The target is a cysteine methyltransferase from Actinomycetes, possibly a single domain of it, and the binder is a 122-residue nanobody. Every structure and binding outcome here is computed rather than measured.

Target sequence: MSSPEEYAEAVLVLVESVPAGRATTYGAIADVLQEQLGTGGPRTVARVMATDGSGVPWWRCVRADGTLPGHLIAEALQSWYAEGTPVRGDRVDLPKAFWQPSPGA

Starting nanobody: QVQLVESGGGLVQAGGSLRLSCAASGFTSSIKAMAWFRRAPGKEREFVAAILVSGDSTFYTDSVKGRFTISRDHAKNTVSLQMNSLRPEDTAVYYCAASVSDTGGSNYYTYWGQGTRVTVSA

Predicted starting complex, target first:
Amino acid sequence: MSSPEEYAEAVLVLVESVPAGRATTYGAIADVLQEQLGTGGPRTVARVMATDGSGVPWWRCVRADGTLPGHLIAEALQSWYAEGTPVRGDRVDLPKAFWQPSPGA
Amino acid sequence: QVQLVESGGGLVQAGGSLRLSCAASGFTSSIKAMAWFRRAPGKEREFVAAILVSGDSTFYTDSVKGRFTISRDHAKNTVSLQMNSLRPEDTAVYYCAASVSDTGGSNYYTYWGQGTRVTVSA
């Protein structure tokens, strides 16, 4: 069984694995980690990102509707444009940008 | 301060195998994850595999899953990447990276090796 520390690090490793110009979702990461570590959900992933996510490409990990919290949108748009991420308004265009995170072993 | 040194790169024919090693030295007790990235000519650096120090959980990019295995030697602070069934598209410079407990960095992987070249001929 994973520790909370292992879970948090696994979230960050998976976000770091997302290529530039693509994005994943809190739910997709949570599904991988439920399979691999037996725990967690999208809210837990979001909490890890809010508390520990500043050092990873956090703009590549969004809500299911492609949004991020409002205070992050201006910075996220700069990163999405710089990386060529498909954008629709102030959110990621997930049908075009979605990257499926890969489970381990 | 952590130093990472890769070894094991070389020329290999398609279908062959190579084992890369990354030796960590310095303040290695702070390492919480180690990873391999690669950069093919004309392409951006891409994630290959990672291993967490806590629990030894592993993660792989889809294109190497089932062919590459990342492992860690706890006693020697060494991470290895066993690369089997190599293909020409695996040709790249492979970089070892480490994430440490140290705070304040803007990048999760704070330390990087200088890379080891892998060439897979058809």

Numbering runs sequentially along each chain, without an antibody scheme. The nanobody sits on a mostly helical face of the target. From CDR1, Lys32 forms a salt bridge with target Glu9. From CDR2, Leu52 and Phe59 lie against the patch around target Ala10, while Ser57 and Thr58 hydrogen-bond to target Glu6 and Gln36, respectively. From CDR3, Tyr108 and Tyr109 meet the surface around target Glu16. The framework adds contacts with target Ser17 and the target's C-terminal tail.

Each candidate is made from, and compared with, the best design so far, called the reference. At first this is the starting design.

## Tyr108→Ala

Problem: Binder Tyr108 hydrogen-bonds to target Glu9, rests against Leu12, Val13, Glu16 and Val56, and pairs its backbone with that of Gly55. Could Tyr108→Ala weaken the interaction?

Solution: Yes, it is predicted to weaken it greatly, and the edit is dropped. No reliable binding pose emerges. Alanine can still make backbone bonds, so the likely cost is the loss of the ring and its hydroxyl.

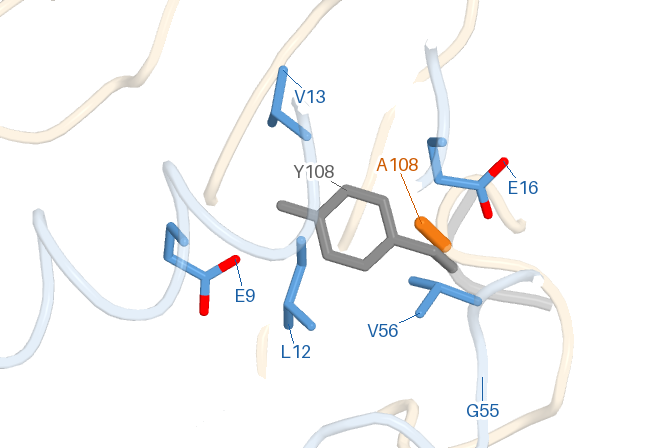
Tyr108→Ala on the reference pose, with the old side chain gray, the new one orange, and target Glu9, Leu12, Val13, Glu16, Gly55 and Val56 blue. Here and below, any dashes link polar atoms that lie close in one sampled model; the text goes by what most predictions agree on, which may be fewer bonds.

## Ser57→Arg and Gly104→Ser

Problem: Binder Ser57 hydrogen-bonds to target Glu6, while binder Gly104 has no lasting contact. Does the variant with Ser57→Arg and Gly104→Ser lose affinity?

Solution: Yes, much of the predicted affinity is lost, and the reference stands. The nanobody has no clear placement. Arginine may be too long for the site, or serine may restrict a CDR3 turn, but the two effects cannot be separated.

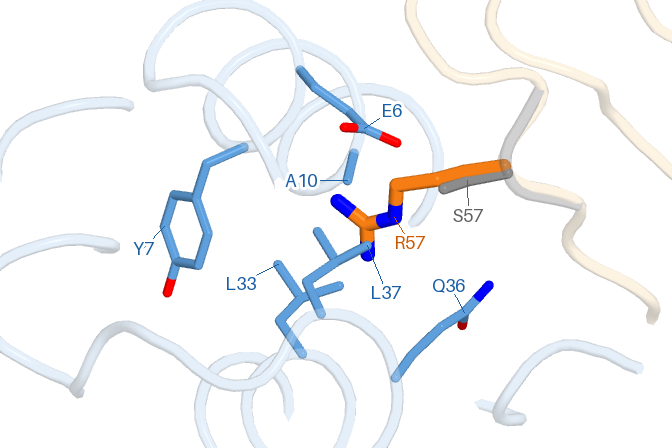
Ser57→Arg on the reference pose, near target Glu6, Tyr7, Ala10 and Leu37.

## Lys32→His

Problem: Binder Lys32 lies against target Glu9 and forms a salt bridge with it. In your view, is Lys32→His a gain or a loss for binding?

Solution: Seemingly a large loss, as modelled, so lysine stays. The complex becomes uncertain. Histidine is shorter and mostly uncharged at neutral pH, so it probably cannot maintain the salt bridge.

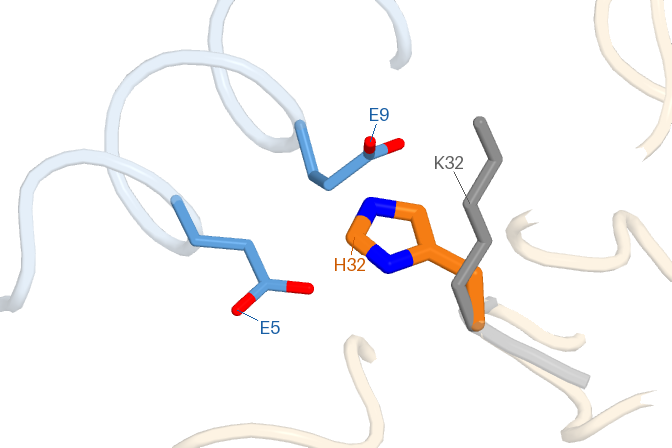
Lys32→His on the reference pose, with target Glu5 and Glu9.

## Phe59→Glu and Ser106→Arg

Problem: Binder Phe59 covers target Ala10, Val13, Leu14, Leu33 and Gln36, while binder Ser106 grazes target Ser54 and Gly55. With Phe59→Glu and Ser106→Arg, is binding increased, decreased or unchanged?

Solution: Sharply decreased in the prediction, and neither edit is kept. There is no dependable pose to inspect. Burying a carboxylate against a largely nonpolar patch is a plausible cause, though the arginine may contribute.

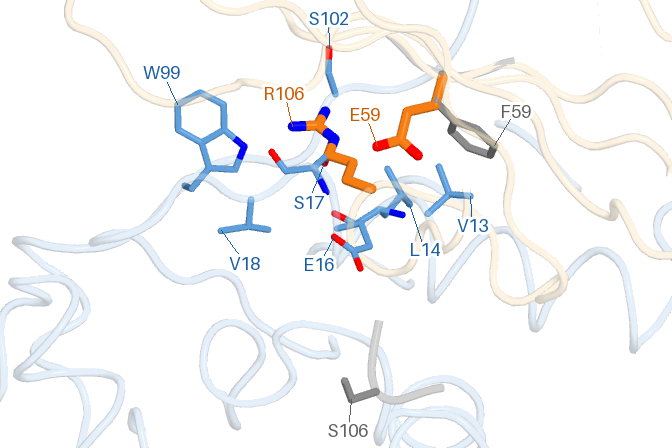
Phe59→Glu and Ser106→Arg on the reference pose, with target Val13, Leu14, Glu16 and Ser17.

## Ser54→Thr

Problem: Binder Ser54 only brushes target Ser3 and Glu6. Is Ser54→Thr an upgrade over the reference?

Solution: No, it is a steep predicted downgrade, and serine stays. The candidate finds no settled position. Such faint original contacts do not explain so large an effect from one added methyl group.

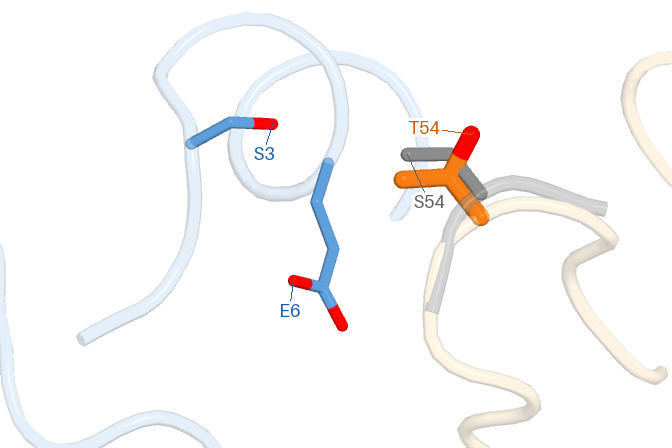
Ser54→Thr beside target Ser3 and Glu6.

## Leu52→Trp

Problem: Binder Leu52 sits against target Glu9 and Ala10. Could Leu52→Trp weaken the interaction?

Solution: Yes, it is expected to weaken it severely, so leucine remains. The new contacts cannot be read with confidence. The bulky indole probably lacks room where CDR2 meets the target helix.

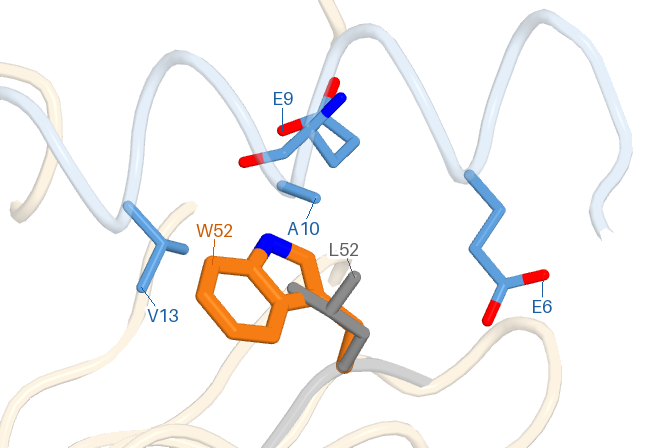
Leu52→Trp on the reference pose, with target Glu6, Glu9, Ala10 and Val13.

## Ser106→Thr and Asn107→Leu

Problem: Binder Ser106 skims target Ser54 and Gly55, and binder Asn107 skims that same glycine. Does the variant with Ser106→Thr and Asn107→Leu lose affinity?

Solution: Yes, computed affinity falls a long way, and the pair is discarded. No convincing pose remains, which the light original contacts do not account for. One or both edits may reshape the loop that presents binder Tyr108.

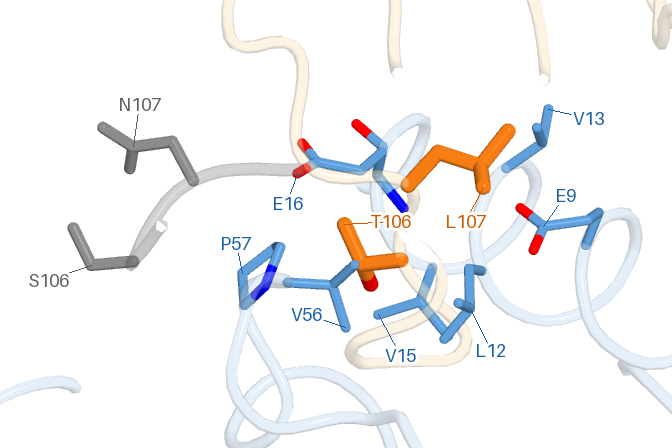
Ser106→Thr and Asn107→Leu on the reference pose, with target Leu12, Val13, Glu16 and Val56.

## Ser54→Arg and Tyr109→Glu

Problem: Binder Ser54 lightly meets target Ser3 and Glu6, and binder Tyr109 leans on target Glu16. Would you call Ser54→Arg with Tyr109→Glu a gain or a loss?

Solution: A heavy predicted loss, leaving the reference unchanged. The binding geometry is unresolved. The new glutamate removes a ring and may repel target Glu16, but binder position 54 has already proved sensitive, so either edit could be responsible.

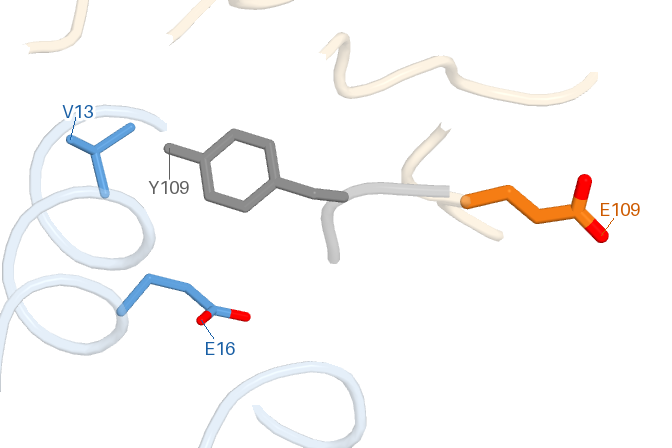
Tyr109→Glu on the reference pose, with target Val13 and Glu16.

## Ser54→Tyr and Phe59→Asp

Problem: Binder Ser54 grazes target Ser3 and Glu6, while binder Phe59 covers the patch around target Val13 and Leu14. Do Ser54→Tyr and Phe59→Asp leave binding increased, decreased or unchanged?

Solution: Greatly decreased, as computed, and both are set aside. No trustworthy arrangement appears. Aspartate probably suits the nonpolar patch poorly, although the bulk of the new tyrosine could also matter.

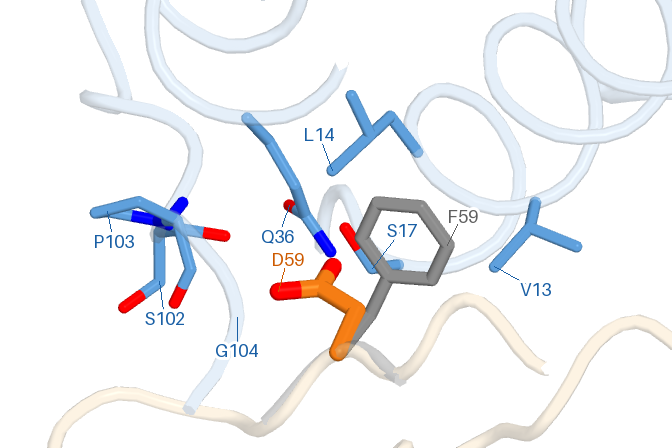
Phe59→Asp on the reference pose, with target Val13, Leu14, Ser17 and Gln36.

## Ser106→His

Problem: Binder Ser106 makes only glancing contact with target Ser54 and Gly55. Is Ser106→His an upgrade over the reference?

Solution: Yes, it is a predicted upgrade, and this candidate becomes the reference. His106 just brushes target Gly55, and binder Lys65 no longer rests against target Pro103. These contacts do not explain the gain, which might come from the conformation of CDR3.

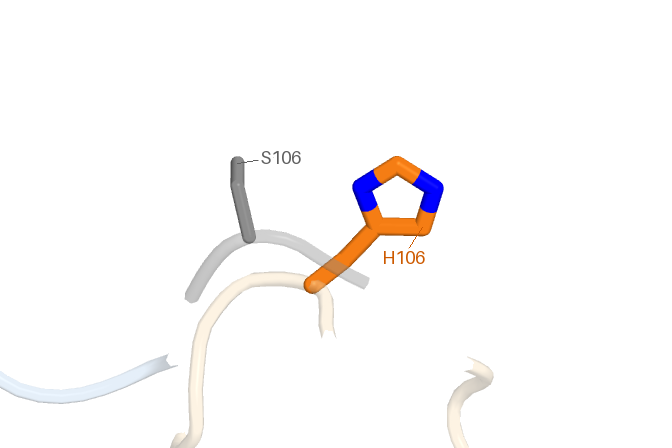
Ser106→His, with no target residue close enough to be drawn.

## Ser99→Leu

Problem: Binder Ser99, in CDR3, has no consistent contact with the target. Could Ser99→Leu weaken the interaction?

Solution: Yes, it is predicted to weaken it, and the edit is not kept. Leu99 lightly touches target Glu9, Leu12, Val13 and Val56. Binder Leu52 gains contact with target Val13, and binder Tyr108 with target Asp52. However, target Glu9 loses both its salt bridge to Lys32 and its hydrogen bond to Tyr108, and binder Phe59 comes off target Ala10. Leucine seems to crowd the site, trading valuable polar bonds for less useful packing.

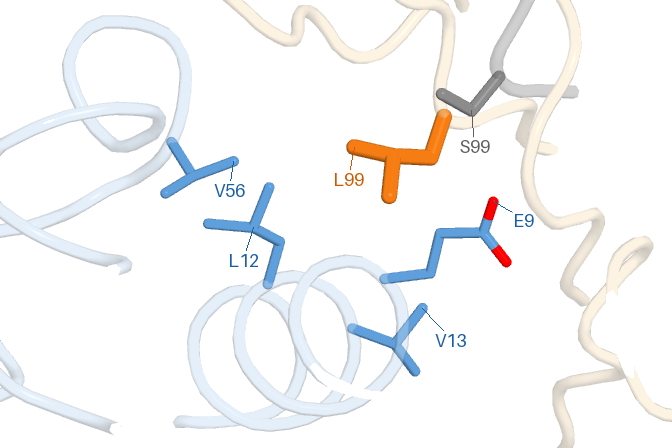
Ser99→Leu with target Glu9, Leu12, Val13 and Val56.

## Tyr109→Arg

Problem: Binder Tyr109 rests on target Glu16. Does the Tyr109→Arg variant lose affinity?

Solution: Yes, modelled affinity drops steeply, so tyrosine stays. The nanobody cannot be placed reliably. Although arginine could in principle pair with glutamate, the shape of the ring appears to matter more here than an opposite charge.

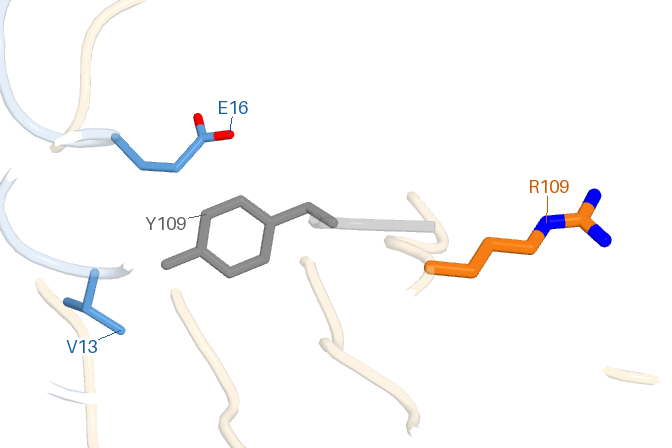
Tyr109→Arg on the reference pose, with target Val13 and Glu16.

## Tyr108→Phe

Problem: Binder Tyr108 lies against target Glu9, Leu12, Val13, Glu16 and Val56, with hydrogen bonds to Glu9 and the Gly55 backbone. In your view, is Tyr108→Phe a gain or a loss?

Solution: Seemingly a large loss in predicted binding, and the reference holds. No firm pose results. Phenylalanine keeps the ring and lacks only the hydroxyl, which suggests that the hydrogen bond to target Glu9 is important.

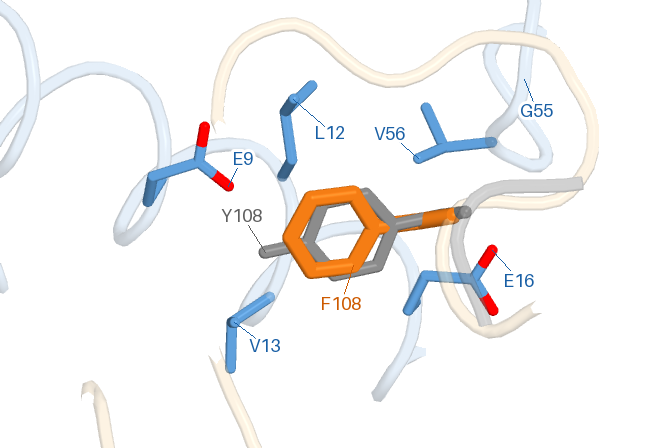
Tyr108→Phe on the reference pose, with target Glu9, Leu12, Val13, Glu16, Gly55 and Val56.

## Phe59→Met and Tyr109→Leu

Problem: Binder Phe59 contacts target Ala10, Val13, Leu14, Leu33 and Gln36, and binder Tyr109 contacts target Glu16. After Phe59→Met and Tyr109→Leu, is binding increased, decreased or unchanged?

Solution: Strongly decreased, by prediction, so neither edit goes forward. The placement is uncertain. Both replacements are hydrophobic but not aromatic, suggesting that nonpolar character alone is insufficient at one or both positions.

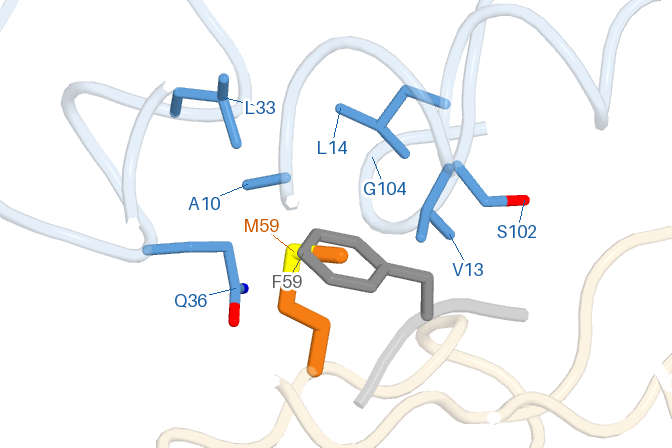
Phe59→Met with target Ala10, Val13, Leu14, Leu33 and Gln36.

## Ser99→Ala

Problem: Binder Ser99 makes no persistent contact with the target. Is Ser99→Ala an upgrade over the reference?

Solution: Yes, it is a computed upgrade, and Ala99 joins His106 in the new reference. Alanine makes no lasting contact either, so the contacts offer no explanation. A small nonpolar side chain may settle CDR3 without the crowding that leucine seems to cause.

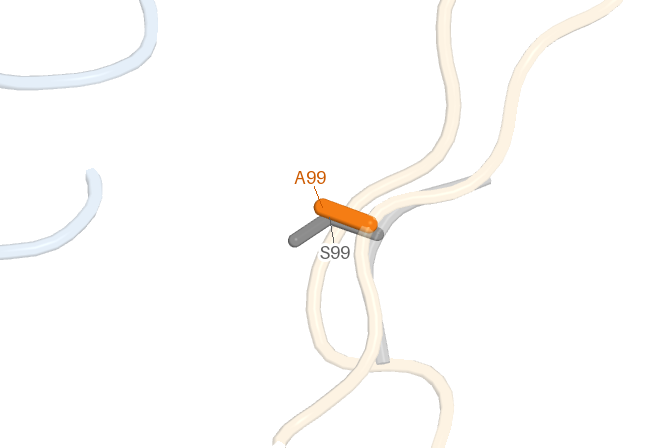
Ser99→Ala, with no target residue near enough to show.

## Val53→Trp and His106→Thr

Problem: Binder Val53 has no stable target contact, and binder His106 grazes target Gly55. Could Val53→Trp with His106→Thr weaken the interaction?

Solution: Unlikely; the pair is predicted to strengthen it, and both edits enter the reference. Trp53 has no stable contact either, and Thr106 still only grazes target Gly55. The contacts leave the gain unexplained, and neither edit can take sole credit. The result hints that Asn107→Leu was the harmful partner in the earlier Thr106 candidate, though the surrounding sequence differs.

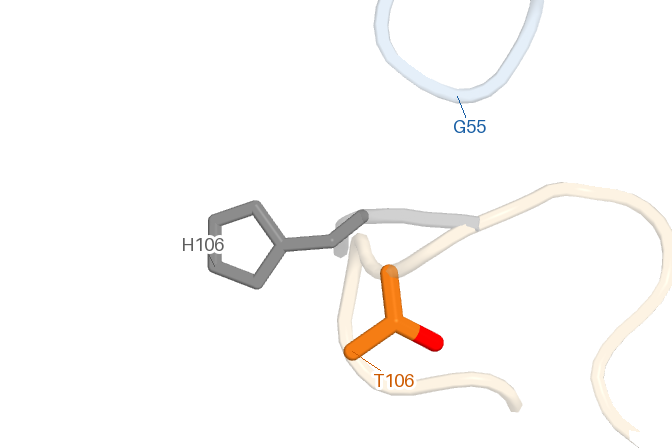
His106→Thr beside target Gly55.

## Tyr108→Met

Problem: Binder Tyr108 still hydrogen-bonds to target Glu9 and Gly55 and covers Leu12, Val13, Glu16 and Val56. Does the Tyr108→Met variant lose affinity?

Solution: Yes, a great deal of predicted affinity is lost, and tyrosine is retained. The nanobody adopts a different pose, with Met108 against target Tyr81, Gly84, Thr85 and Val87 and a backbone hydrogen bond to Gly84. Lacking both ring and hydroxyl, methionine probably cannot anchor the original site.

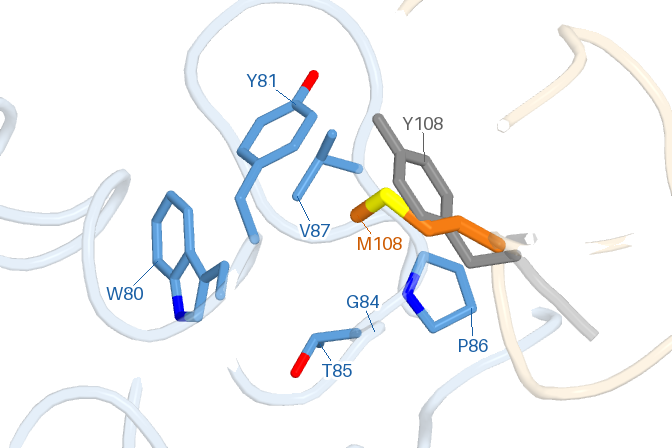
Tyr108→Met with the earlier binder laid onto the new pose, near target Tyr81, Gly84, Thr85 and Val87.

## Tyr109→Gly

Problem: Binder Tyr109 lies against target Glu16. Would you call Tyr109→Gly a gain or a loss for binding?

Solution: A large loss is expected, and the reference is kept. No well-defined pose is found. Glycine removes the side chain that meets target Glu16 and may also loosen the backbone next to binder Tyr108.

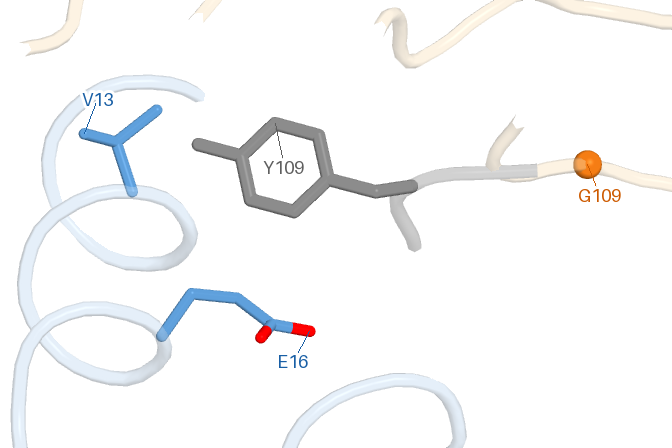
Tyr109→Gly on the reference pose, with target Val13 and Glu16.

## The resulting design

The best design carries Val53→Trp, Ser99→Ala and Ser106→Thr, the last reached by way of histidine. It is predicted to bind far better than the start, and its interface is modelled with confidence.

Final nanobody: QVQLVESGGGLVQAGGSLRLSCAASGFTSSIKAMAWFRRAPGKEREFVAAILWSGDSTFYTDSVKGRFTISRDHAKNTVSLQMNSLRPEDTAVYYCAAAVSDTGGTNYYTYWGQGTRVTVSA

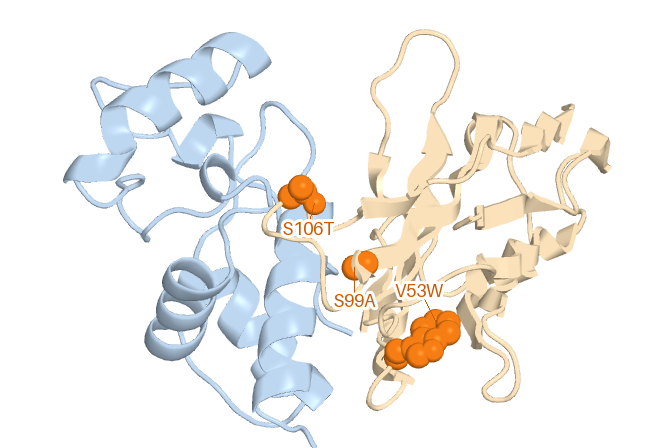
The whole final complex, with the target pale blue, the binder pale orange, and the side chains that differ from the start as orange spheres.

## What this target wants

The predictions favor preserving the core of the interface. Target Glu9 appears to need two binder partners: the positive charge of Lys32 and the hydroxyl of Tyr108, whose ring also covers target Leu12, Val13, Glu16 and Val56. Tyrosine is favored at binder position 109, against target Glu16, and the moderate size of leucine at 52. Binder Phe59 seems well matched to the patch of target Ala10, Val13, Leu14 and Leu33, and binder Ser57 to target Glu6, though each is changed only alongside another edit.

The predicted gains come from binder positions with little or no direct contact: a small alanine at 99, and either histidine at 106 or, better, threonine there together with tryptophan at 53. Light contact does not guarantee freedom, however, since even threonine at binder position 54 fares poorly.

On the binder, the predictions argue against extra bulk at 52 or 99, histidine at 32, and replacing either interface tyrosine, even with phenylalanine at 108. With less certainty, they also disfavor an acidic residue at 59 and leucine at 107.